# Redesigning an antibody against acetolactate synthase

The target is acetolactate synthase from Enterovibrio: MSQSHTLLINADDKPELLERLLRIVRHRGFRLTSLDMHHSDNGNAVEITLAVQSDRPVSNLQTQLDKLWDVSRVRLLPQEQQ

The starting antibody Fv, numbered sequentially along each chain: VH: EVQLQESGPSLVKPSQTLSLTCSVTGDSVSSFKWSWIRKFPGNKLEYMGYISTLGSTYYHPSLKSRISITRDTSKNQYYLQLNSVTTEDTATYYCASFSMDVWGAGTTVTVSS VL: DIVLTQSPATLSVTPGDSVSLSCRASQSVSSDLHWYQQKSHESPRLLIKYVSRLMSGIPSRFSGSGSGTDFTLSINSVETEDFGMYFCQQRKNPSPTFGGGTKLEIK

All structures and outcomes here are predictions from a structural model, plausible but untested by experiment.

1. Heavy-chain Y58->N replaces a CDR-H2 ring that rests against target W69. Predicted affinity is about the same, and the starting design remains the parent. The asparagine makes no lasting target contact, which suggests that the other residues around W69 can cover for the missing ring.

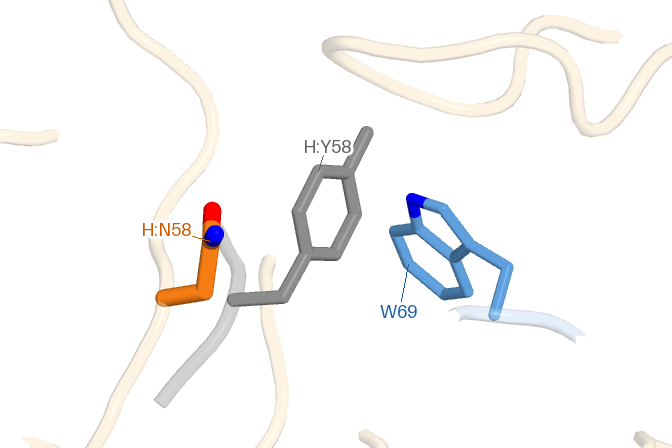
Heavy-chain Y58->N beside target W69, with the old side chain gray, the new one orange and the target blue. Here and below, any dashes link polar atoms that lie close in one sampled model; a bond that most other predictions lack is treated as absent in the text.

2. Light-chain R91->L and N93->Q alter two CDR-L3 contacts with target W69, a backbone hydrogen bond from R91 and packing from N93. The calculation shows no real preference, so neither is kept. L91 now leans on W69 while Q93 lets go, perhaps an even trade.

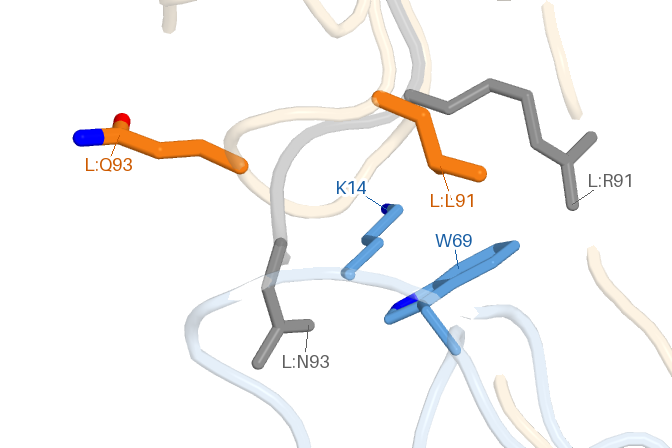
Light-chain R91->L and N93->Q near target K14 and W69, with the parent overlaid on the new pose.

3. This design combines light-chain D32->E, Y50->R and P94->D. In the parent, D32 forms a salt bridge with target K14, Y50 touches target D12 and K14, and P94 grazes target W69. Expected affinity hardly moves, and the parent stays. E32 keeps the bridge, R50 hydrogen-bonds to the backbone of target D13, and D94 engages W69. These contacts may simply offset those the tyrosine made with D12.

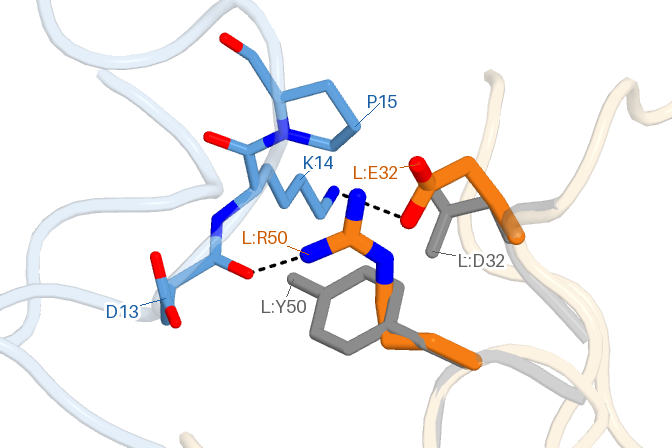
Light-chain Y50->R and D32->E with target D13, K14 and P15.

4. Heavy-chain T53->R comes with light-chain R53->H. The threonine hydrogen-bonds to target D66 and lies against target R73, while the light-chain arginine touches target N44. The pair is disfavored by the calculation and dropped. No reliable pose emerges. A long, positive side chain beside R73 could cause crowding or repulsion, but either substitution may be responsible.

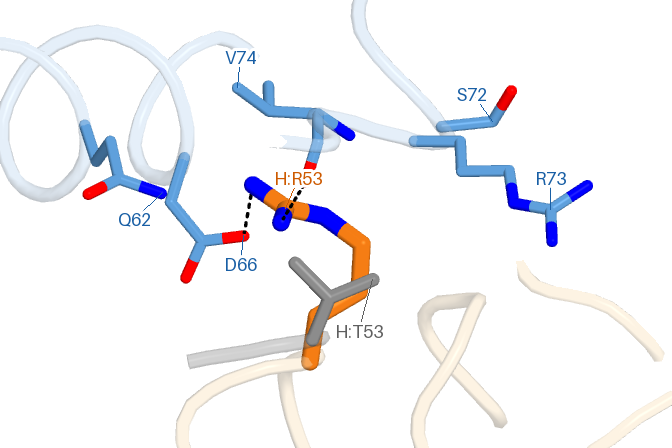
Heavy-chain T53->R among target Q62, D66, S72, R73 and V74.

5. Heavy-chain S31->A removes the hydroxyl from a CDR-H1 residue that makes a backbone hydrogen bond to target R73. The predicted effect is neutral, and serine stays. Alanine makes the same bond, so the hydroxyl appears dispensable.

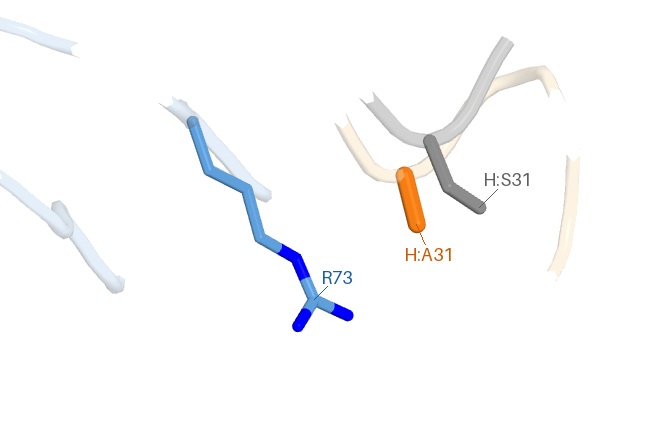
Heavy-chain S31->A next to target R73.

6. Heavy-chain T53->S trims a methyl group from the CDR-H2 residue touching target D66 and R73. This is expected to enhance affinity, and the design becomes the parent. Serine only brushes target D66, R73 and V74, and heavy-chain positions 53 and 54 lose their hydrogen bonds to D66. Meanwhile, heavy-chain F98 gains packing against target S72. The contacts do not readily explain the gain, though a smaller residue may let the loops settle more comfortably.

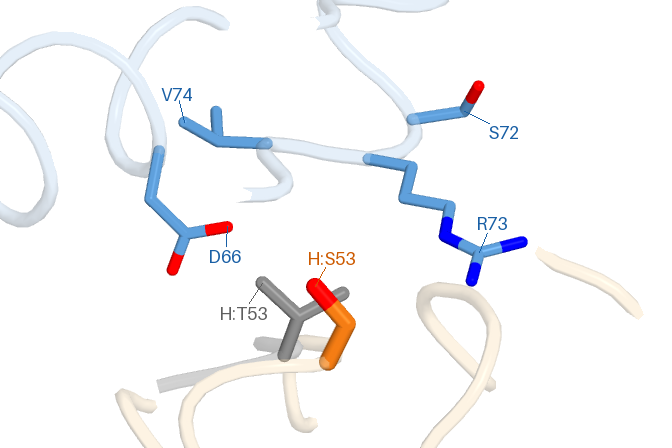
Heavy-chain T53->S with target D66, S72, R73 and V74.

7. Heavy-chain Y58->L joins light-chain Y50->N and M55->L. Y58 packs against target W69, Y50 hydrogen-bonds to target D12 and lies along target K14, and M55 skims target N44. The result is a poorer predicted binder and is set aside. Its pose is too uncertain to read. Removing two aromatic rings may cost too much packing, although no single substitution can be blamed.

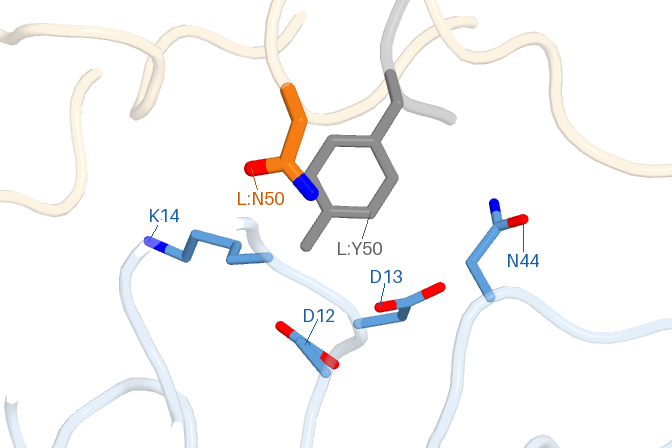
Light-chain Y50->N near target D12, D13, K14 and N44.

8. Heavy-chain S31->N and Y58->N change the residues that meet target R73 and W69, respectively. A predicted loss follows, leaving the parent in place. N31 hydrogen-bonds to R73 and packs against it, but N58 scarcely reaches W69, and heavy-chain F98 leaves target S72. Y58->N is neutral in design 1, so its cost may depend on the surrounding sequence, or N31 may contribute.

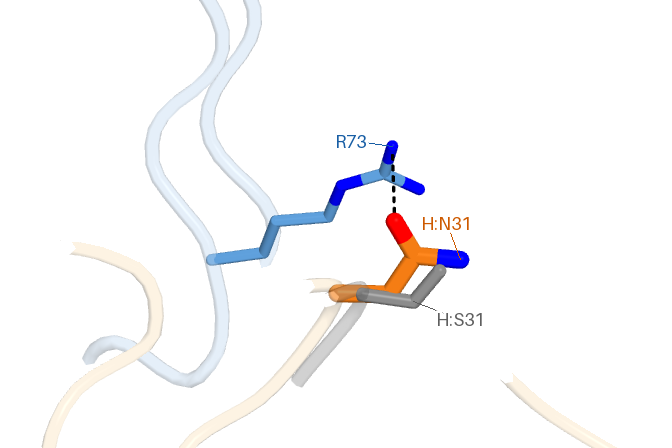
Heavy-chain S31->N beside target R73.

9. Heavy-chain S31->A, Y50->F and Y58->P affect the backbone partner of target R73 and two rings flanking target W69. Together they are expected to reduce affinity, and none is kept. The model cannot place this antibody with confidence. Proline is a plausible culprit because it constrains the backbone, but it is not tested alone.

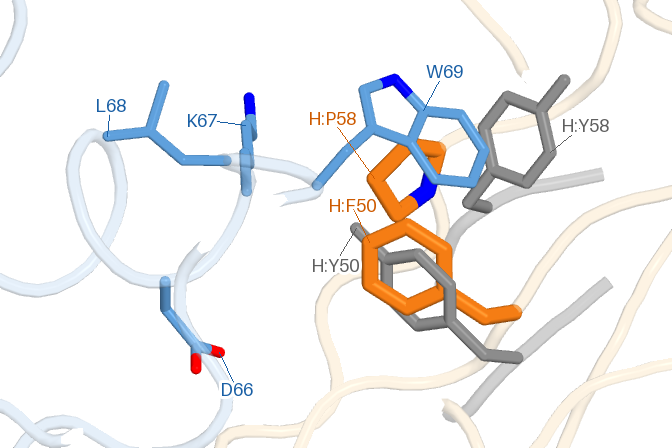
Heavy-chain Y50->F and Y58->P with target D66, K67, L68 and W69.

10. Heavy-chain S31->N is paired with light-chain S30->E. The first serine bonds to target R73 through the backbone, and the second has no stable target contact. The calculation favors this design, making it the new parent. N31 keeps the bond and adds packing against R73, while E30 sits near target E16, a like charge. The added packing looks the likelier benefit, but the two effects are not separated.

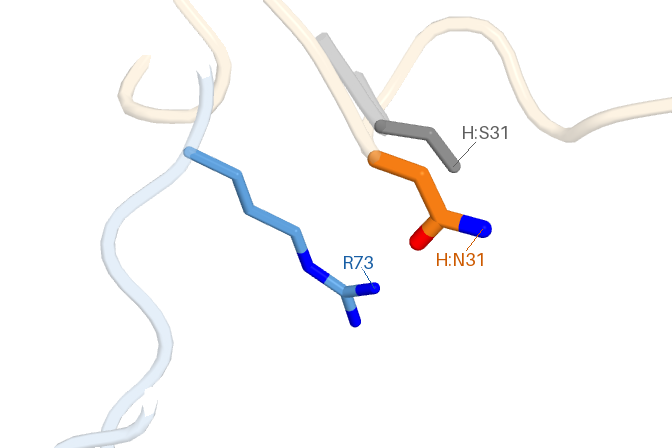
Heavy-chain S31->N and target R73.

11. Light-chain K92->E reverses the charge of a CDR-L3 residue that has no regular partner on the target. Predicted affinity falls, so the parent stands. E92 forms salt bridges with target K14 and R20, but it also approaches the negative target D70, and light-chain D32 loses its own bridge to K14. Repulsion and competition for the lysine may outweigh the new pairings in this parent.

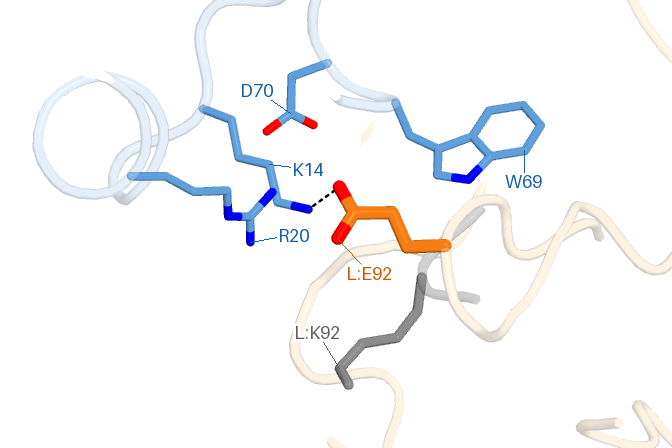
Light-chain K92->E among target K14, R20, W69 and D70.

12. Heavy-chain F98->G removes the CDR-H3 ring that lies against target W69 and S72. The design is a poorer predicted binder and is discarded. Glycine makes only glancing contact with W69. New polar contacts appear elsewhere, but they probably cannot make up for lost packing and a more flexible loop.

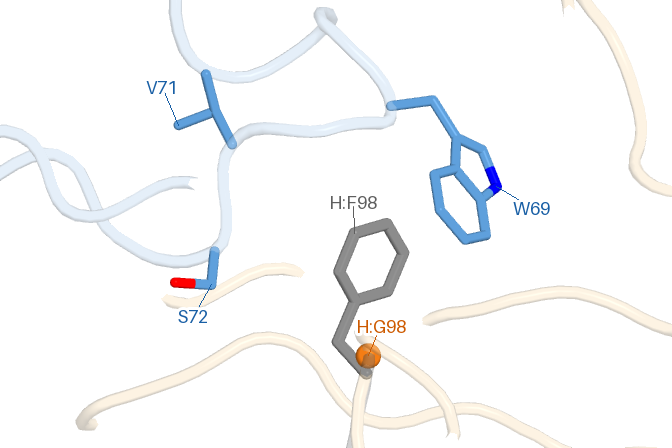
Heavy-chain F98->G with target W69, V71 and S72.

13. Heavy-chain S30->T and F32->Q accompany light-chain K92->E. Of the old residues, only F32 steadily touches the target, at N10, S72 and R73. This is a predicted gain, and all three enter the parent. T30 and Q32 touch the target lightly, while heavy-chain F98 extends its packing to target D12, D70 and V71. E92 again bridges target K14 and R20, now without the close approach to D70. Since K92->E alone is disfavored, the heavy-chain substitutions seem to matter, possibly by letting the antibody sit differently once the bulky F32 is gone.

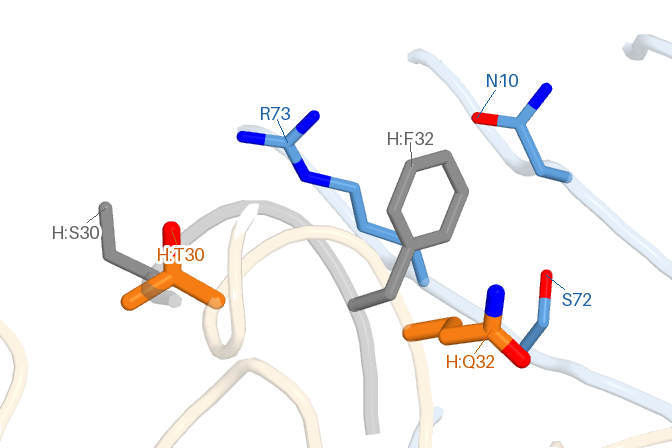
Heavy-chain F32->Q and S30->T near target N10, S72 and R73.

14. Heavy-chain S52->N enlarges a CDR-H2 residue that hydrogen-bonds to target D66. The predicted loss is large, and serine is retained. Asparagine presses against D66 without that bond, and heavy-chain F98 loses contact with target D12. The site probably has room only for a small side chain.

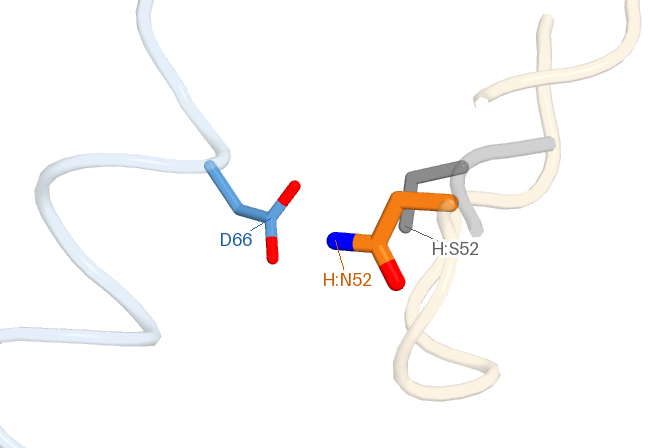
Heavy-chain S52->N beside target D66.

15. Heavy-chain S52->N is combined with light-chain R91->S and N93->T. In the parent, S52 bonds to target D66, R91 forms a salt bridge with target D12, and N93 grazes target W69. The calculation strongly disfavors the set, and the parent is unchanged. S91 trades the bridge for packing against W69, and T93 makes no lasting contact. N52 does hydrogen-bond to D66 here, so bulk explains both N52 designs better than a missing bond does, though the light-chain substitutions may add to the loss.

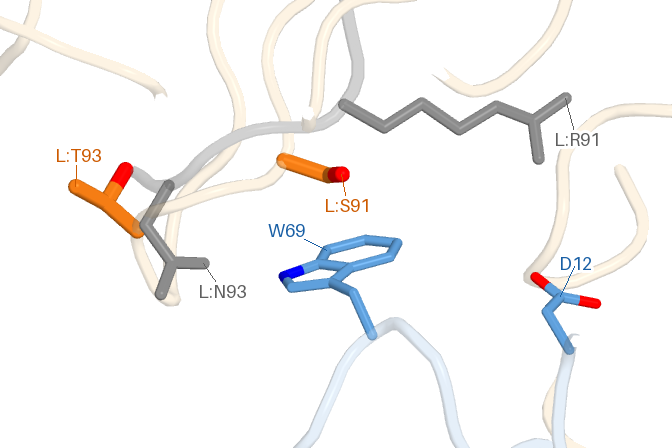
Light-chain R91->S and N93->T with target D12 and W69.

Design 13 is the best overall, carrying heavy-chain S30->T, S31->N, F32->Q and T53->S with light-chain S30->E and K92->E. It is a far better predicted binder than the start, and its interface is modelled with moderate confidence.

Its sequence is: VH: EVQLQESGPSLVKPSQTLSLTCSVTGDSVTNQKWSWIRKFPGNKLEYMGYISSLGSTYYHPSLKSRISITRDTSKNQYYLQLNSVTTEDTATYYCASFSMDVWGAGTTVTVSS VL: DIVLTQSPATLSVTPGDSVSLSCRASQSVESDLHWYQQKSHESPRLLIKYVSRLMSGIPSRFSGSGSGTDFTLSINSVETEDFGMYFCQQRENPSPTFGGGTKLEIK

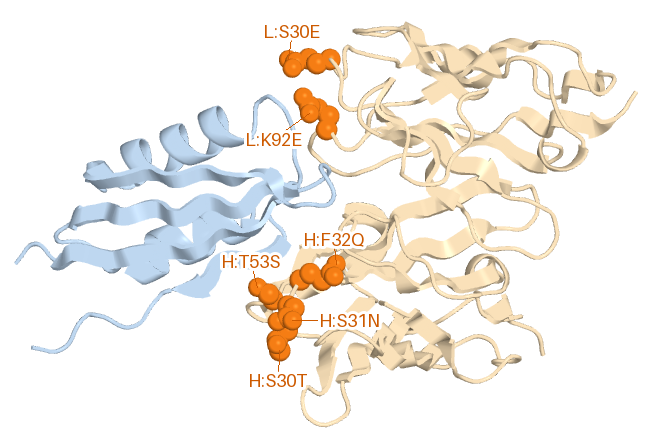
The final complex, with the target pale blue, the antibody pale orange and side chains that differ from the start as orange spheres.

The predictions favor a cradle of rings around target W69, built from heavy-chain Y47, Y50, Y58 and F98 and light-chain P96. Near target D66 they favor small polar residues, with serine at heavy-chain 52 and 53, while heavy-chain K33 hydrogen-bonds to the target backbone at D66, L68 and V71. Beside target S72 and R73, amide side chains at heavy-chain 31 and 32 are favored, though only as parts of combinations.

The light chain supplies complementary charge. Its K49, R53 and R91 pair with the target's D12 and D13 patch, and its D32 and E92 with the K14 and R20 patch, although E92 is favored only alongside the heavy-chain 30 and 32 substitutions. The calculations argue against enlarging heavy-chain 52 or stripping the ring from heavy-chain 98 and, less firmly, against arginine at heavy-chain 53 or replacing heavy-chain Y58 together with other contact residues.